# A nanobody against a Fusobacterium tetratricopeptide repeat protein

This site poses a problem of mixed chemistry. Its helices expose aromatic rings beside small polar groups, and its loops carry charges of both signs. A binder must cover the rings, satisfy the polar groups it buries and keep like charges apart.

The target, from a Fusobacterium tetratricopeptide repeat protein: MENYSLAANYEKTGDYENAAKYYHKVITEENRRDTWIYKKAGAAFKKTRRYAEALDCYKKAKEFNGKSSSKEIDAEIAWLERKIK

The starting nanobody: QVQLQESGGGLVQSGGSLRLSCAASRNISSFPYVGWYRQAPGNQRELVASIDSGGNTGYVDSVKGRFTISRDIAENTVYLQMNSLNPEDTAVYYCKGLYDDGDIYEDYWGKGTQVTVSS

Predicted starting complex, target first:
Amino acid sequence: MENYSLAANYEKTGDYENAAKYYHKVITEENRRDTWIYKKAGAAFKKTRRYAEALDCYKKAKEFNGKSSSKEIDAEIAWLERKIK
Amino acid sequence: QVQLQESGGGLVQSGGSLRLSCAASRNISSFPYVGWYRQAPGNQRELVASIDSGGNTGYVDSVKGRFTISRDIAENTVYLQMNSLNPEDTAVYYCKGLYDDGDIYEDYWGKGTQVTVSS
């Protein structure tokens, strides 16, 4: 089963640790780097309280965004920066 | 039975364009993920592009800016528009759908369609 399919199934069943792991493998092993995949990985890391890893993902999502800004991504970054302190 | 059928492959000169189609036997909105993959001789099958049920798209670096994935819900079809083709894009292209068939999602693959780009 492909990395995205594994991640999607783990997410569906609430295993966010494995969901984050396999979404990240889509980025690193299958060379997909875009706003959406980083948002999926970031959200999964956030669910597992892995806030530093989630923050890195959302910053990458912002970097690859085709627009100059996104209110949603900026809000997630701000929230995560406060949680990390 | 869940089936995916690719079409639109063929021979094209370098710099040319092709549009691939992936027709589904079920409502395309029942696929939370549809991806295009390709396999050149002697290589492993690799992801090219994907689209989710919300219409969010993703691409591997080697095709960004050249390929566009899209879907037509009314026609139950996912498309891959391939522009600025080069010989390194030569491969069999496969459509893969992740189908919601109950408790877990299952992968379904099409048979593949050959794309050949001549120099």
């Amino acid at each position: 089963m492909e990395n995205y399919s594994l991640a999607a199934n783990y997410e569906k069943t609430g295993d966010y640790e494995n969901a984050a792991k396999y979404y990240h493998k889509v980025i690193t092993e299958e060379n997909r780097r875009d706003t959406w995949i980083y948002k999926k990985a970031g959200a999964a890391f956030k669910k597992t309280r892995r806030y530093a890893e989630a923050l890195d993902c959302y910053k990458k999502a912002k970097e690859f965004n085709g627009k100059s800004s996104s209110k949603e991504i900026d809000a997630e970054i701000a929230w995560l920066e406060r949680k990390i302190k | 039975q869940v089936q995916l059928q690719e079409s639109g492959g063929g021979l094209v000169q370098s710099g040319g364009s092709l549009r691939l189609s992936c027709a589904a036997s079920r409502n395309i909105s029942s696929f939370p993920y549809v991806g295009w993959y390709r396999q050149a001789p002697g290589n492993q099958r690799e992801l090219v592009a994907s689209i989710d049920s919300g219409g969010n798209t993703g691409y591997v670096d080697s095709v960004k800016g050249r390929f566009t994935i899209s879907r037509d819900i009314a026609e139950n079809t996912v498309y891959l528009q391939m522009n600025s083709l080069n010989p390194e894009d030569t491969a069999v292209y496969y459509c893969k759908g992740l189908y919601d068939d109950g408790d877990i999602y299952e992968d379904y693959w099409g048979k593949g369609t050959q794309v050949t780009v001549s120099s």

All structures and outcomes here come from computation, not measurement. Numbering runs sequentially along each chain, with no antibody scheme. Every mutation is in the binder, and each round is compared with the parent, the best design so far.

## The CDR2 and CDR3 contacts

Round 1. In CDR2, Asp52 packs against and hydrogen-bonds to target Trp36, while Gly58 grazes target Arg32 and Asp34. Is predicted binding better after p.Asp52Glu and p.Gly58Ile?

Result: No, it is worse. No reliable pose emerges. Both mutations add bulk and may crowd the interface, but their effects cannot be separated.

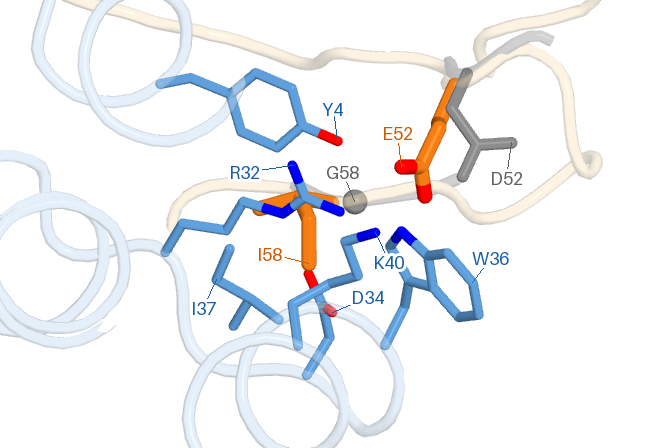
p.Asp52Glu and p.Gly58Ile on the parent's pose near target Arg32, Asp34 and Trp36, with old side chains gray, new ones orange and target residues blue. Throughout, dashed lines are the polar contacts of just the one model drawn; the discussion ignores those that don't recur across predictions.

Round 2. Tyr105 in CDR3 lies against target Ala8, Asn9 and Lys12, and its backbone hydrogen-bonds to Asn9. Is it correct that p.Tyr105Ala outperforms the parent in predicted binding?

Result: Incorrect; it underperforms badly, with no dependable pose. A methyl group probably cannot replace the ring's broad contact with the helix.

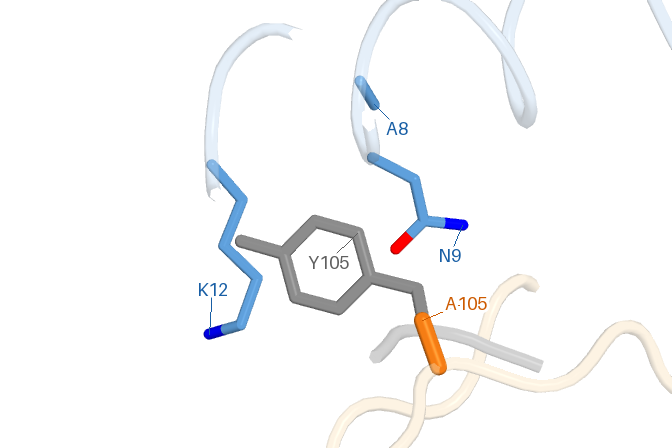
p.Tyr105Ala on the parent's pose, with target Ala8, Asn9 and Lys12.

Round 3. Asp107 in CDR3 hydrogen-bonds to target Ser5. Would p.Asp107Asn be expected to bind less well than the parent?

Result: Yes, far less well, and its placement is uncertain. Asparagine drops the charge but has a similar shape and can still hydrogen-bond, so the contacts offer no clear explanation.

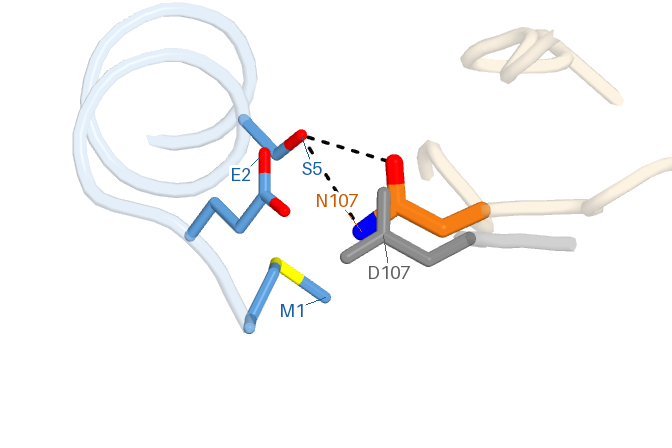
p.Asp107Asn near target Met1, Glu2 and Ser5.

## Around target Trp36 and Tyr4

Round 4. Asn56 in CDR2 rests on target Trp36, and Asp100 in CDR3 brushes target Lys12. Are p.Asn56Met and p.Asp100Gln together expected to keep, gain or lose binding?

Result: They are likely to lose a great deal. The model finds no convincing pose. Removing a negative charge near the lysine may contribute, though either mutation could be responsible.

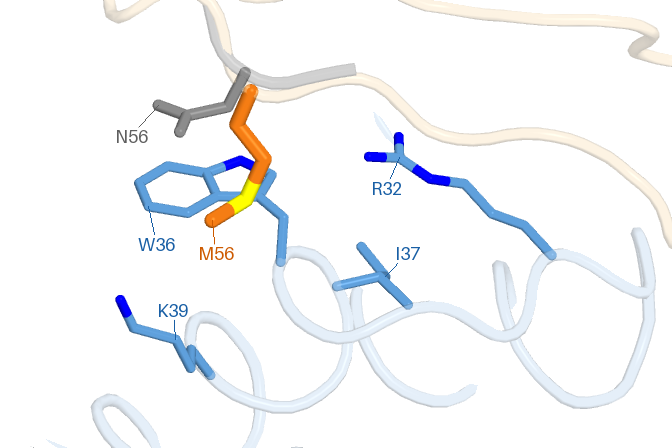
p.Asn56Met on the parent's pose, near target Arg32, Trp36 and Lys39.

Round 5. Asn56 contacts target Trp36, while Gly58 sits at the edge of target Arg32 and Asp34. Does pairing p.Asn56Arg with p.Gly58Tyr improve predicted binding, or is it a liability?

Result: It is a liability, leaving no trustworthy pose. The added positive charge near an arginine-rich loop may be unwelcome, as may a ring in place of glycine.

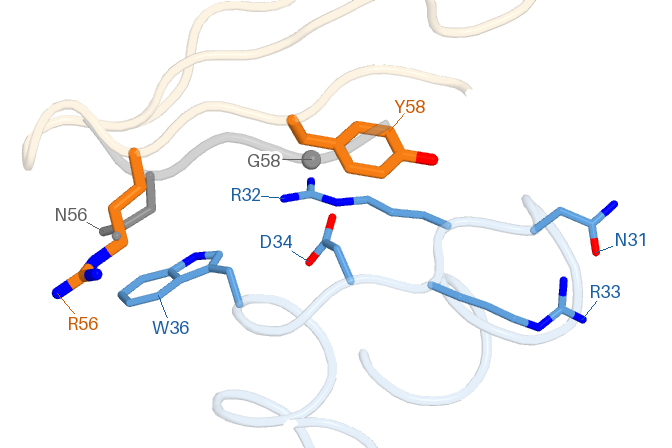
p.Asn56Arg and p.Gly58Tyr near target Arg32, Asp34 and Trp36.

Round 6. Tyr33 in CDR1 packs against target Tyr4, and Leu98 in CDR3 against target Ser5. True or false: with p.Tyr33His and p.Leu98Ala, predicted binding falls below the parent's.

Result: True, by a wide margin, and the pose is unresolved. Together the mutations plausibly strip too much nonpolar surface from neighboring contacts.

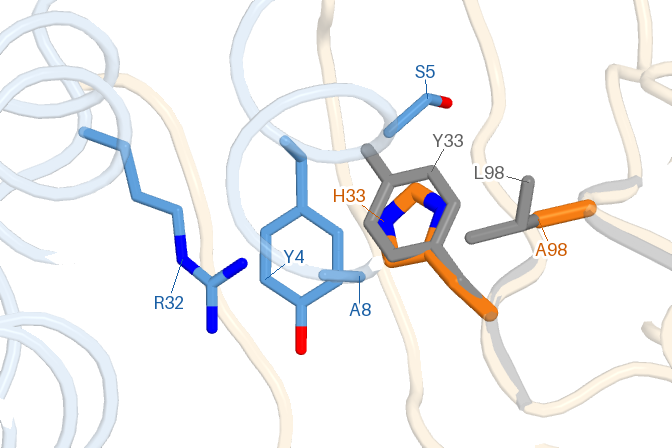
p.Tyr33His and p.Leu98Ala on the parent's pose, near target Tyr4 and Ser5.

Round 7. Leu98 lies against target Ser5. Is modelled binding better after p.Leu98Tyr alone?

Result: No, it is worse. The binder adopts a different pose, where Tyr98 touches target Tyr4, Asp34, Trp36 and Ile37 and hydrogen-bonds to Asp34. The ring may not fit the original space, and its new contacts evidently fail to compensate.

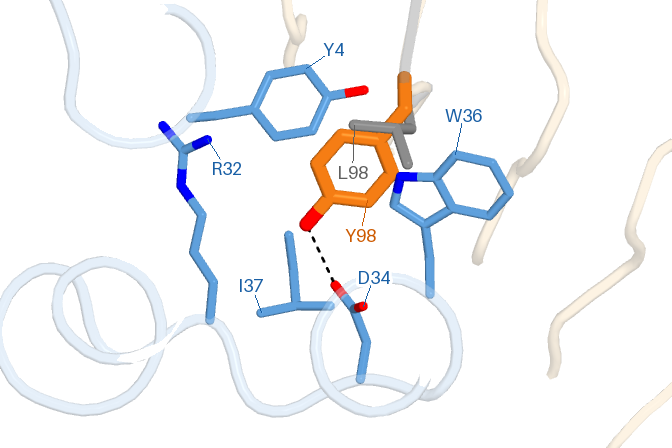
p.Leu98Tyr with the parent laid onto the new pose, near target Tyr4, Asp34, Trp36 and Ile37.

Round 8. Ser50 in CDR2 hydrogen-bonds to target Arg32. Is it correct that p.Ser50Arg is predicted to outperform the parent?

Result: Incorrect; it underperforms. Arg50 forms a salt bridge with target Asp34 and packs on Trp36, but approaches the like-charged Arg32. The binder's framework also loses Asp61's salt bridge to target Arg33 and Trp109's contact with target Glu2. Repulsion and these losses probably outweigh the gains.

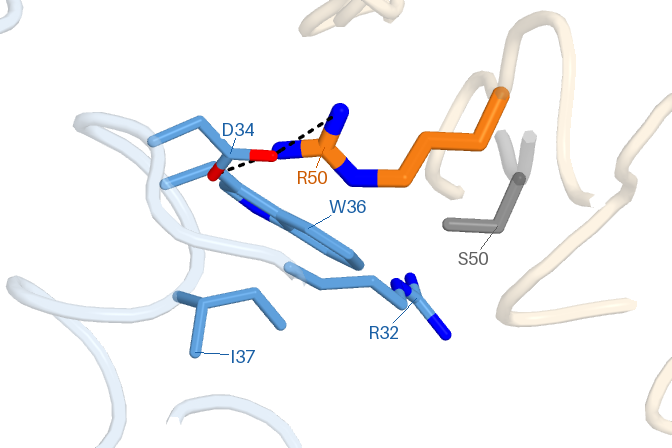
p.Ser50Arg among target Arg32, Asp34 and Trp36.

## Along the target's first helix

Round 9. Gly58 skims target Arg32 and Asp34, and Asp107 hydrogen-bonds to target Ser5. Would a variant with p.Gly58Met and p.Asp107Gln be expected to bind less well?

Result: Yes, much less well, with no credible pose. Either longer side chain could be hard to accommodate.

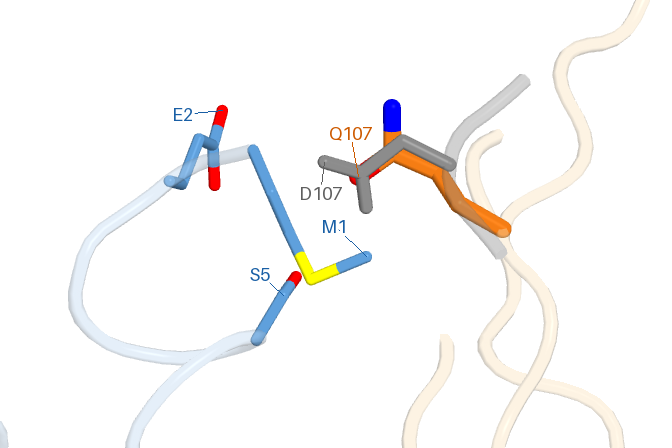
p.Asp107Gln near target Met1, Glu2 and Ser5.

Round 10. The parent retains Asp107 and its hydrogen bond to target Ser5. Is p.Asp107His expected to keep, gain or lose binding?

Result: It is likely to lose heavily. No firm pose is found, perhaps because a rigid ring is too bulky beside the start of the helix.

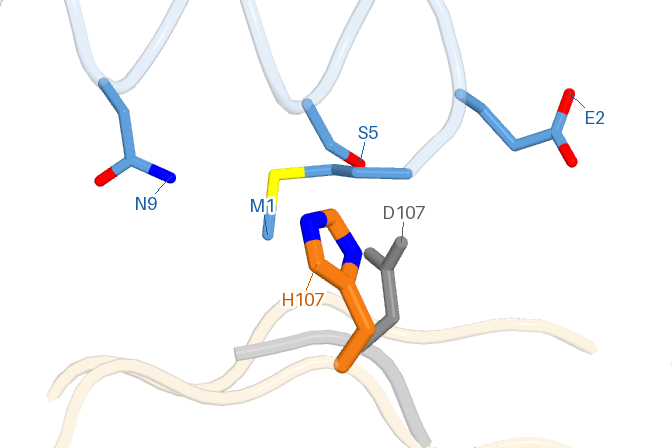
p.Asp107His on the parent's pose, near target Glu2, Ser5 and Asn9.

Round 11. Tyr105 covers target Ala8, Asn9 and Lys12. Does p.Tyr105Gln improve predicted binding, or is it a liability?

Result: It is a severe liability, and the binder cannot be placed reliably. Glutamine reaches further than alanine, but presumably lacks the flat surface this patch favors.

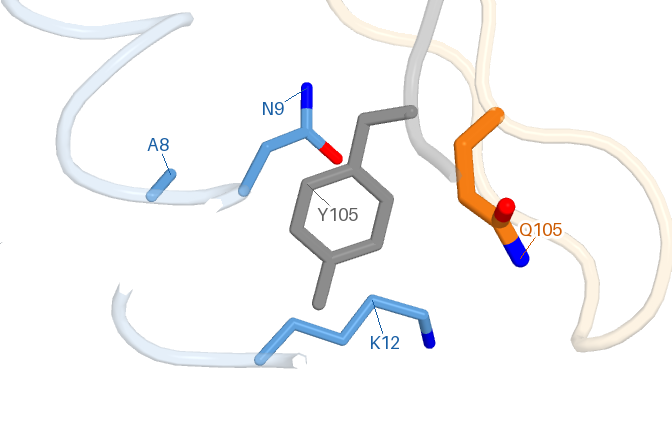
p.Tyr105Gln on the parent's pose, with target Ala8, Asn9 and Lys12.

## CDR1 and its CDR2 neighbors

Round 12. Tyr33 sits against target Tyr4. True or false: with p.Tyr33Met, the binder is no longer predicted to bind as well as the parent.

Result: False; it is predicted to bind better, and becomes the parent. Met33 still packs on Tyr4, so the contact alone does not explain the gain. A flexible nonpolar chain may settle against that ring more easily.

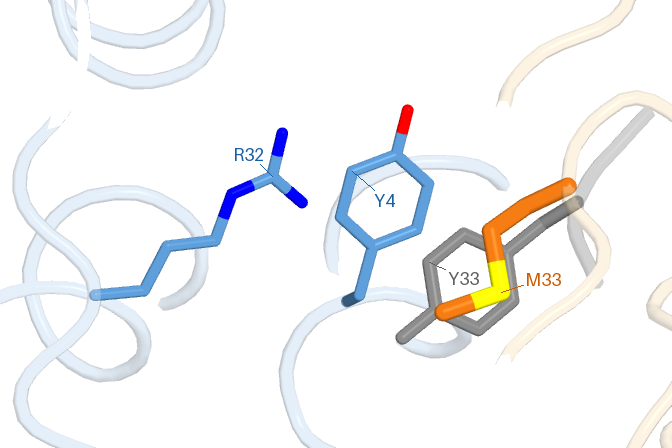
p.Tyr33Met beside target Tyr4 and Arg32.

Round 13. Ser53 in CDR2 makes no lasting contact with the target. Is predicted binding better after p.Ser53Asn?

Result: No, it is worse. Asn53 makes no lasting contact either, but neighboring Asp52 loses its hydrogen bond to target Trp36. This suggests an indirect effect on the loop's shape.

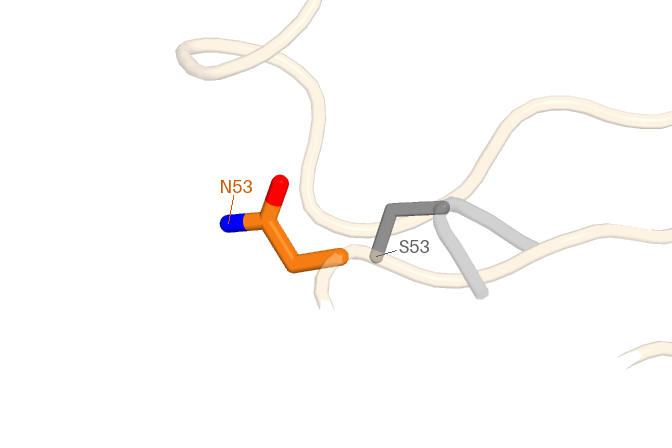
p.Ser53Asn, with no target residue close enough to draw.

Round 14. Asp52 packs on and hydrogen-bonds to target Trp36, and in this parent Asp100 forms a salt bridge with target Lys12. Is it correct that combining p.Asp52Met and p.Asp100Thr outperforms the parent in modelled binding?

Result: Incorrect; it falls far short, without a reliable pose. Threonine cannot make the salt bridge and methionine may crowd Trp36, but neither effect is isolated.

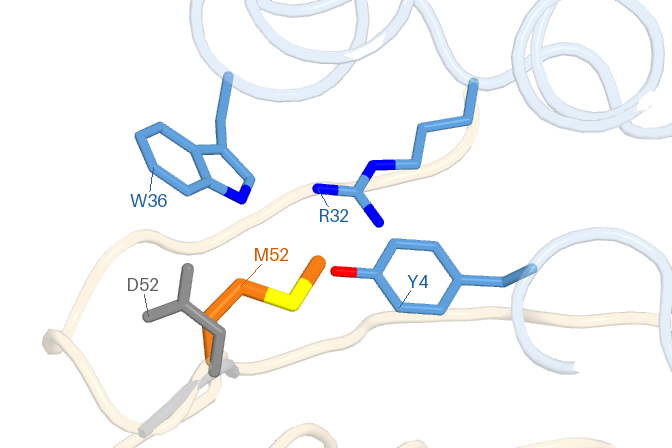
p.Asp52Met on the parent's pose, near target Tyr4, Arg32 and Trp36.

Round 15. Asn56 leans on target Trp36. Would p.Asn56Asp be expected to bind less well than the parent?

Result: Yes, less well. Asp56 forms a salt bridge with target Lys39 and no longer packs on Trp36. An exposed ion pair may be worth less than covering the ring.

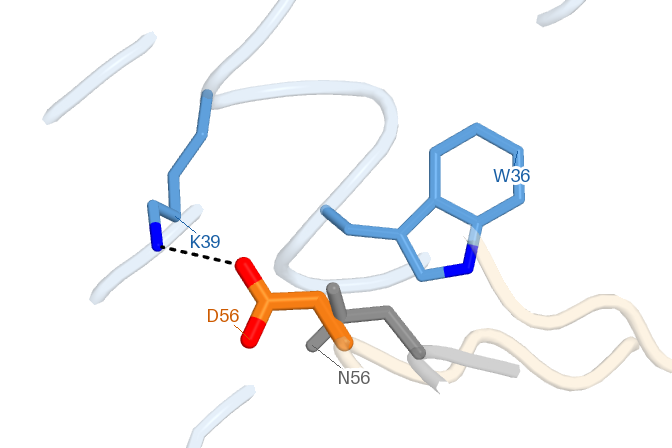
p.Asn56Asp with target Trp36 and Lys39.

## CDR3 and the loops beside it

Round 16. Leu98 now touches both target Tyr4 and Ser5. Is p.Leu98Phe expected to keep, gain or lose binding?

Result: It is likely to lose much of it, and no pose is convincing. Like tyrosine, phenylalanine seems the wrong shape for the space leucine fills.

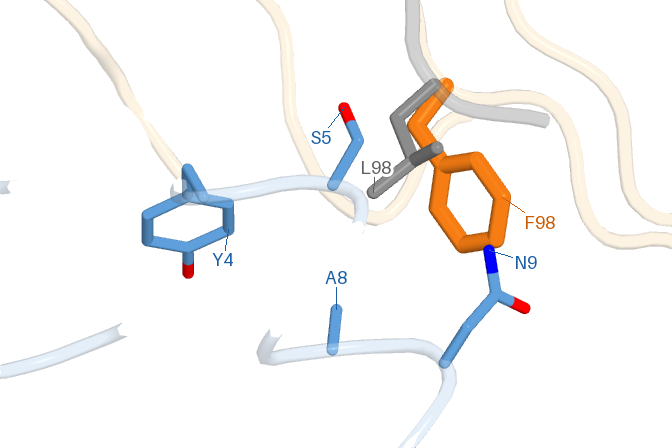
p.Leu98Phe on the parent's pose, near target Tyr4, Ser5 and Ala8.

Round 17. Tyr105 still spans target Ala8, Asn9 and Lys12. Does p.Tyr105Asp improve predicted binding, or is it a liability?

Result: It is a major liability, with no dependable pose. Any attraction to Lys12 apparently cannot make up for the missing ring.

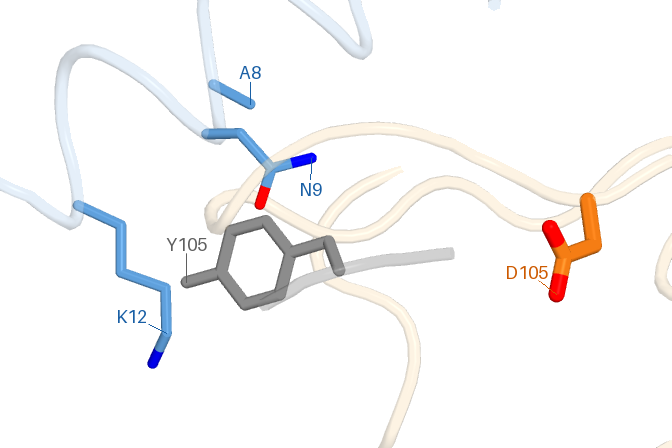
p.Tyr105Asp on the parent's pose, with target Ala8, Asn9 and Lys12.

Round 18. Met33 packs on target Tyr4, while Tyr105 covers its helical patch and hydrogen-bonds through its backbone to target Asn9. True or false: with p.Met33Phe and p.Tyr105Pro, predicted binding drops below the parent's.

Result: True, and steeply; the pose is uncertain. Proline removes both the aromatic ring and the backbone NH, which could suffice, although Phe33 may contribute.

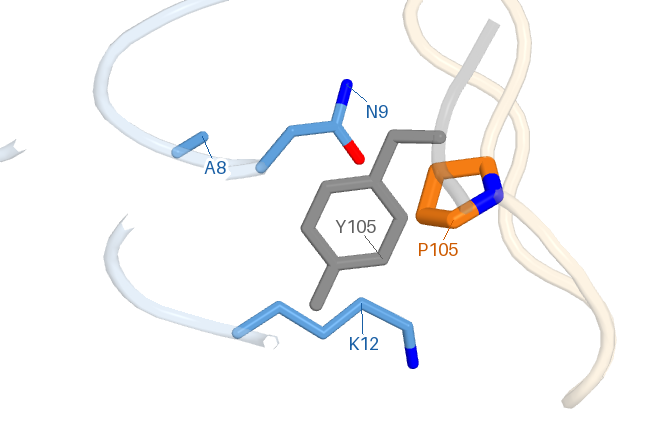
p.Tyr105Pro on the parent's pose, with target Ala8, Asn9 and Lys12.

Round 19. Asp52 contacts and hydrogen-bonds to target Trp36, and Asp107 hydrogen-bonds to target Ser5. Is predicted binding better after p.Asp52Ser and p.Asp107Ser?

Result: Better, yes, and both are carried forward. Both hydrogen bonds disappear: Ser52 still packs on Trp36, while Ser107 only grazes Ser5. Binder Lys96 gains a salt bridge with target Glu2. Removing a nearby acid may free that lysine, but Asn107 also lacked the charge, so small size or the change at 52 may matter too. Neither mutation can be credited alone.

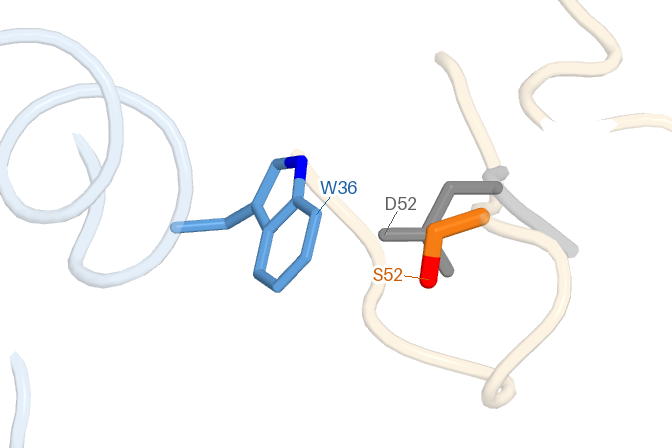
p.Asp52Ser beside target Trp36.

## What this target wants

The best design carries p.Tyr33Met, p.Asp52Ser and p.Asp107Ser. It is predicted to bind far better than the starting nanobody, with moderate confidence in the modelled interface.

Its sequence: QVQLQESGGGLVQSGGSLRLSCAASRNISSFPMVGWYRQAPGNQRELVASISSGGNTGYVDSVKGRFTISRDIAENTVYLQMNSLNPEDTAVYYCKGLYDDGDIYESYWGKGTQVTVSS

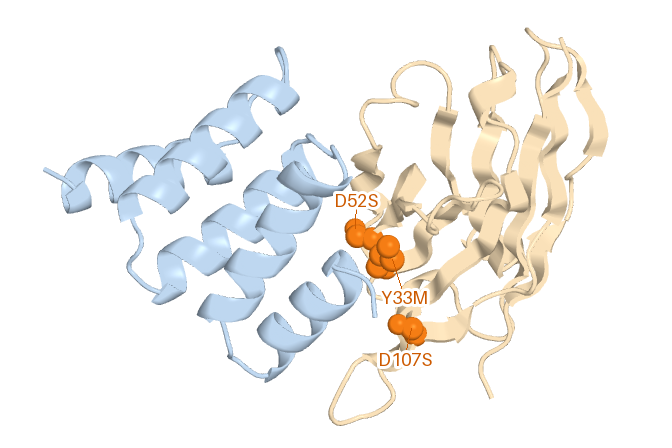
The final complex, with the target pale blue, the binder pale orange and side chains that differ from the start as orange spheres.

Along the target's first helix, the predictions favor binder Tyr105 over Ala8, Asn9 and Lys12; every replacement tried fares far worse. They also favor flexible or branched nonpolar side chains beside target Tyr4, supplied by Met33 and Leu98. Complementary charges flank this region, with binder Lys96 meeting target Glu2 and binder Asp100 meeting target Lys12.

Around target Arg32 and Trp36, the predictions favor compact, neutral binder residues: Ser50, Ser52 and Asn56. Framework Asp61 pairs with target Arg33, and framework Tyr37 hydrogen-bonds to target Glu2. Serine at binder position 107 is favored in combination with Ser52, whereas asparagine or histidine alone is not.

The predictions argue against aromatic rings at binder position 98, arginine at 50 and enlarging Ser53. Added bulk at 52 or 58 also looks unfavorable, though it is tested only in paired mutations. A new salt bridge is a poor trade here when it costs existing packing or brings like charges together.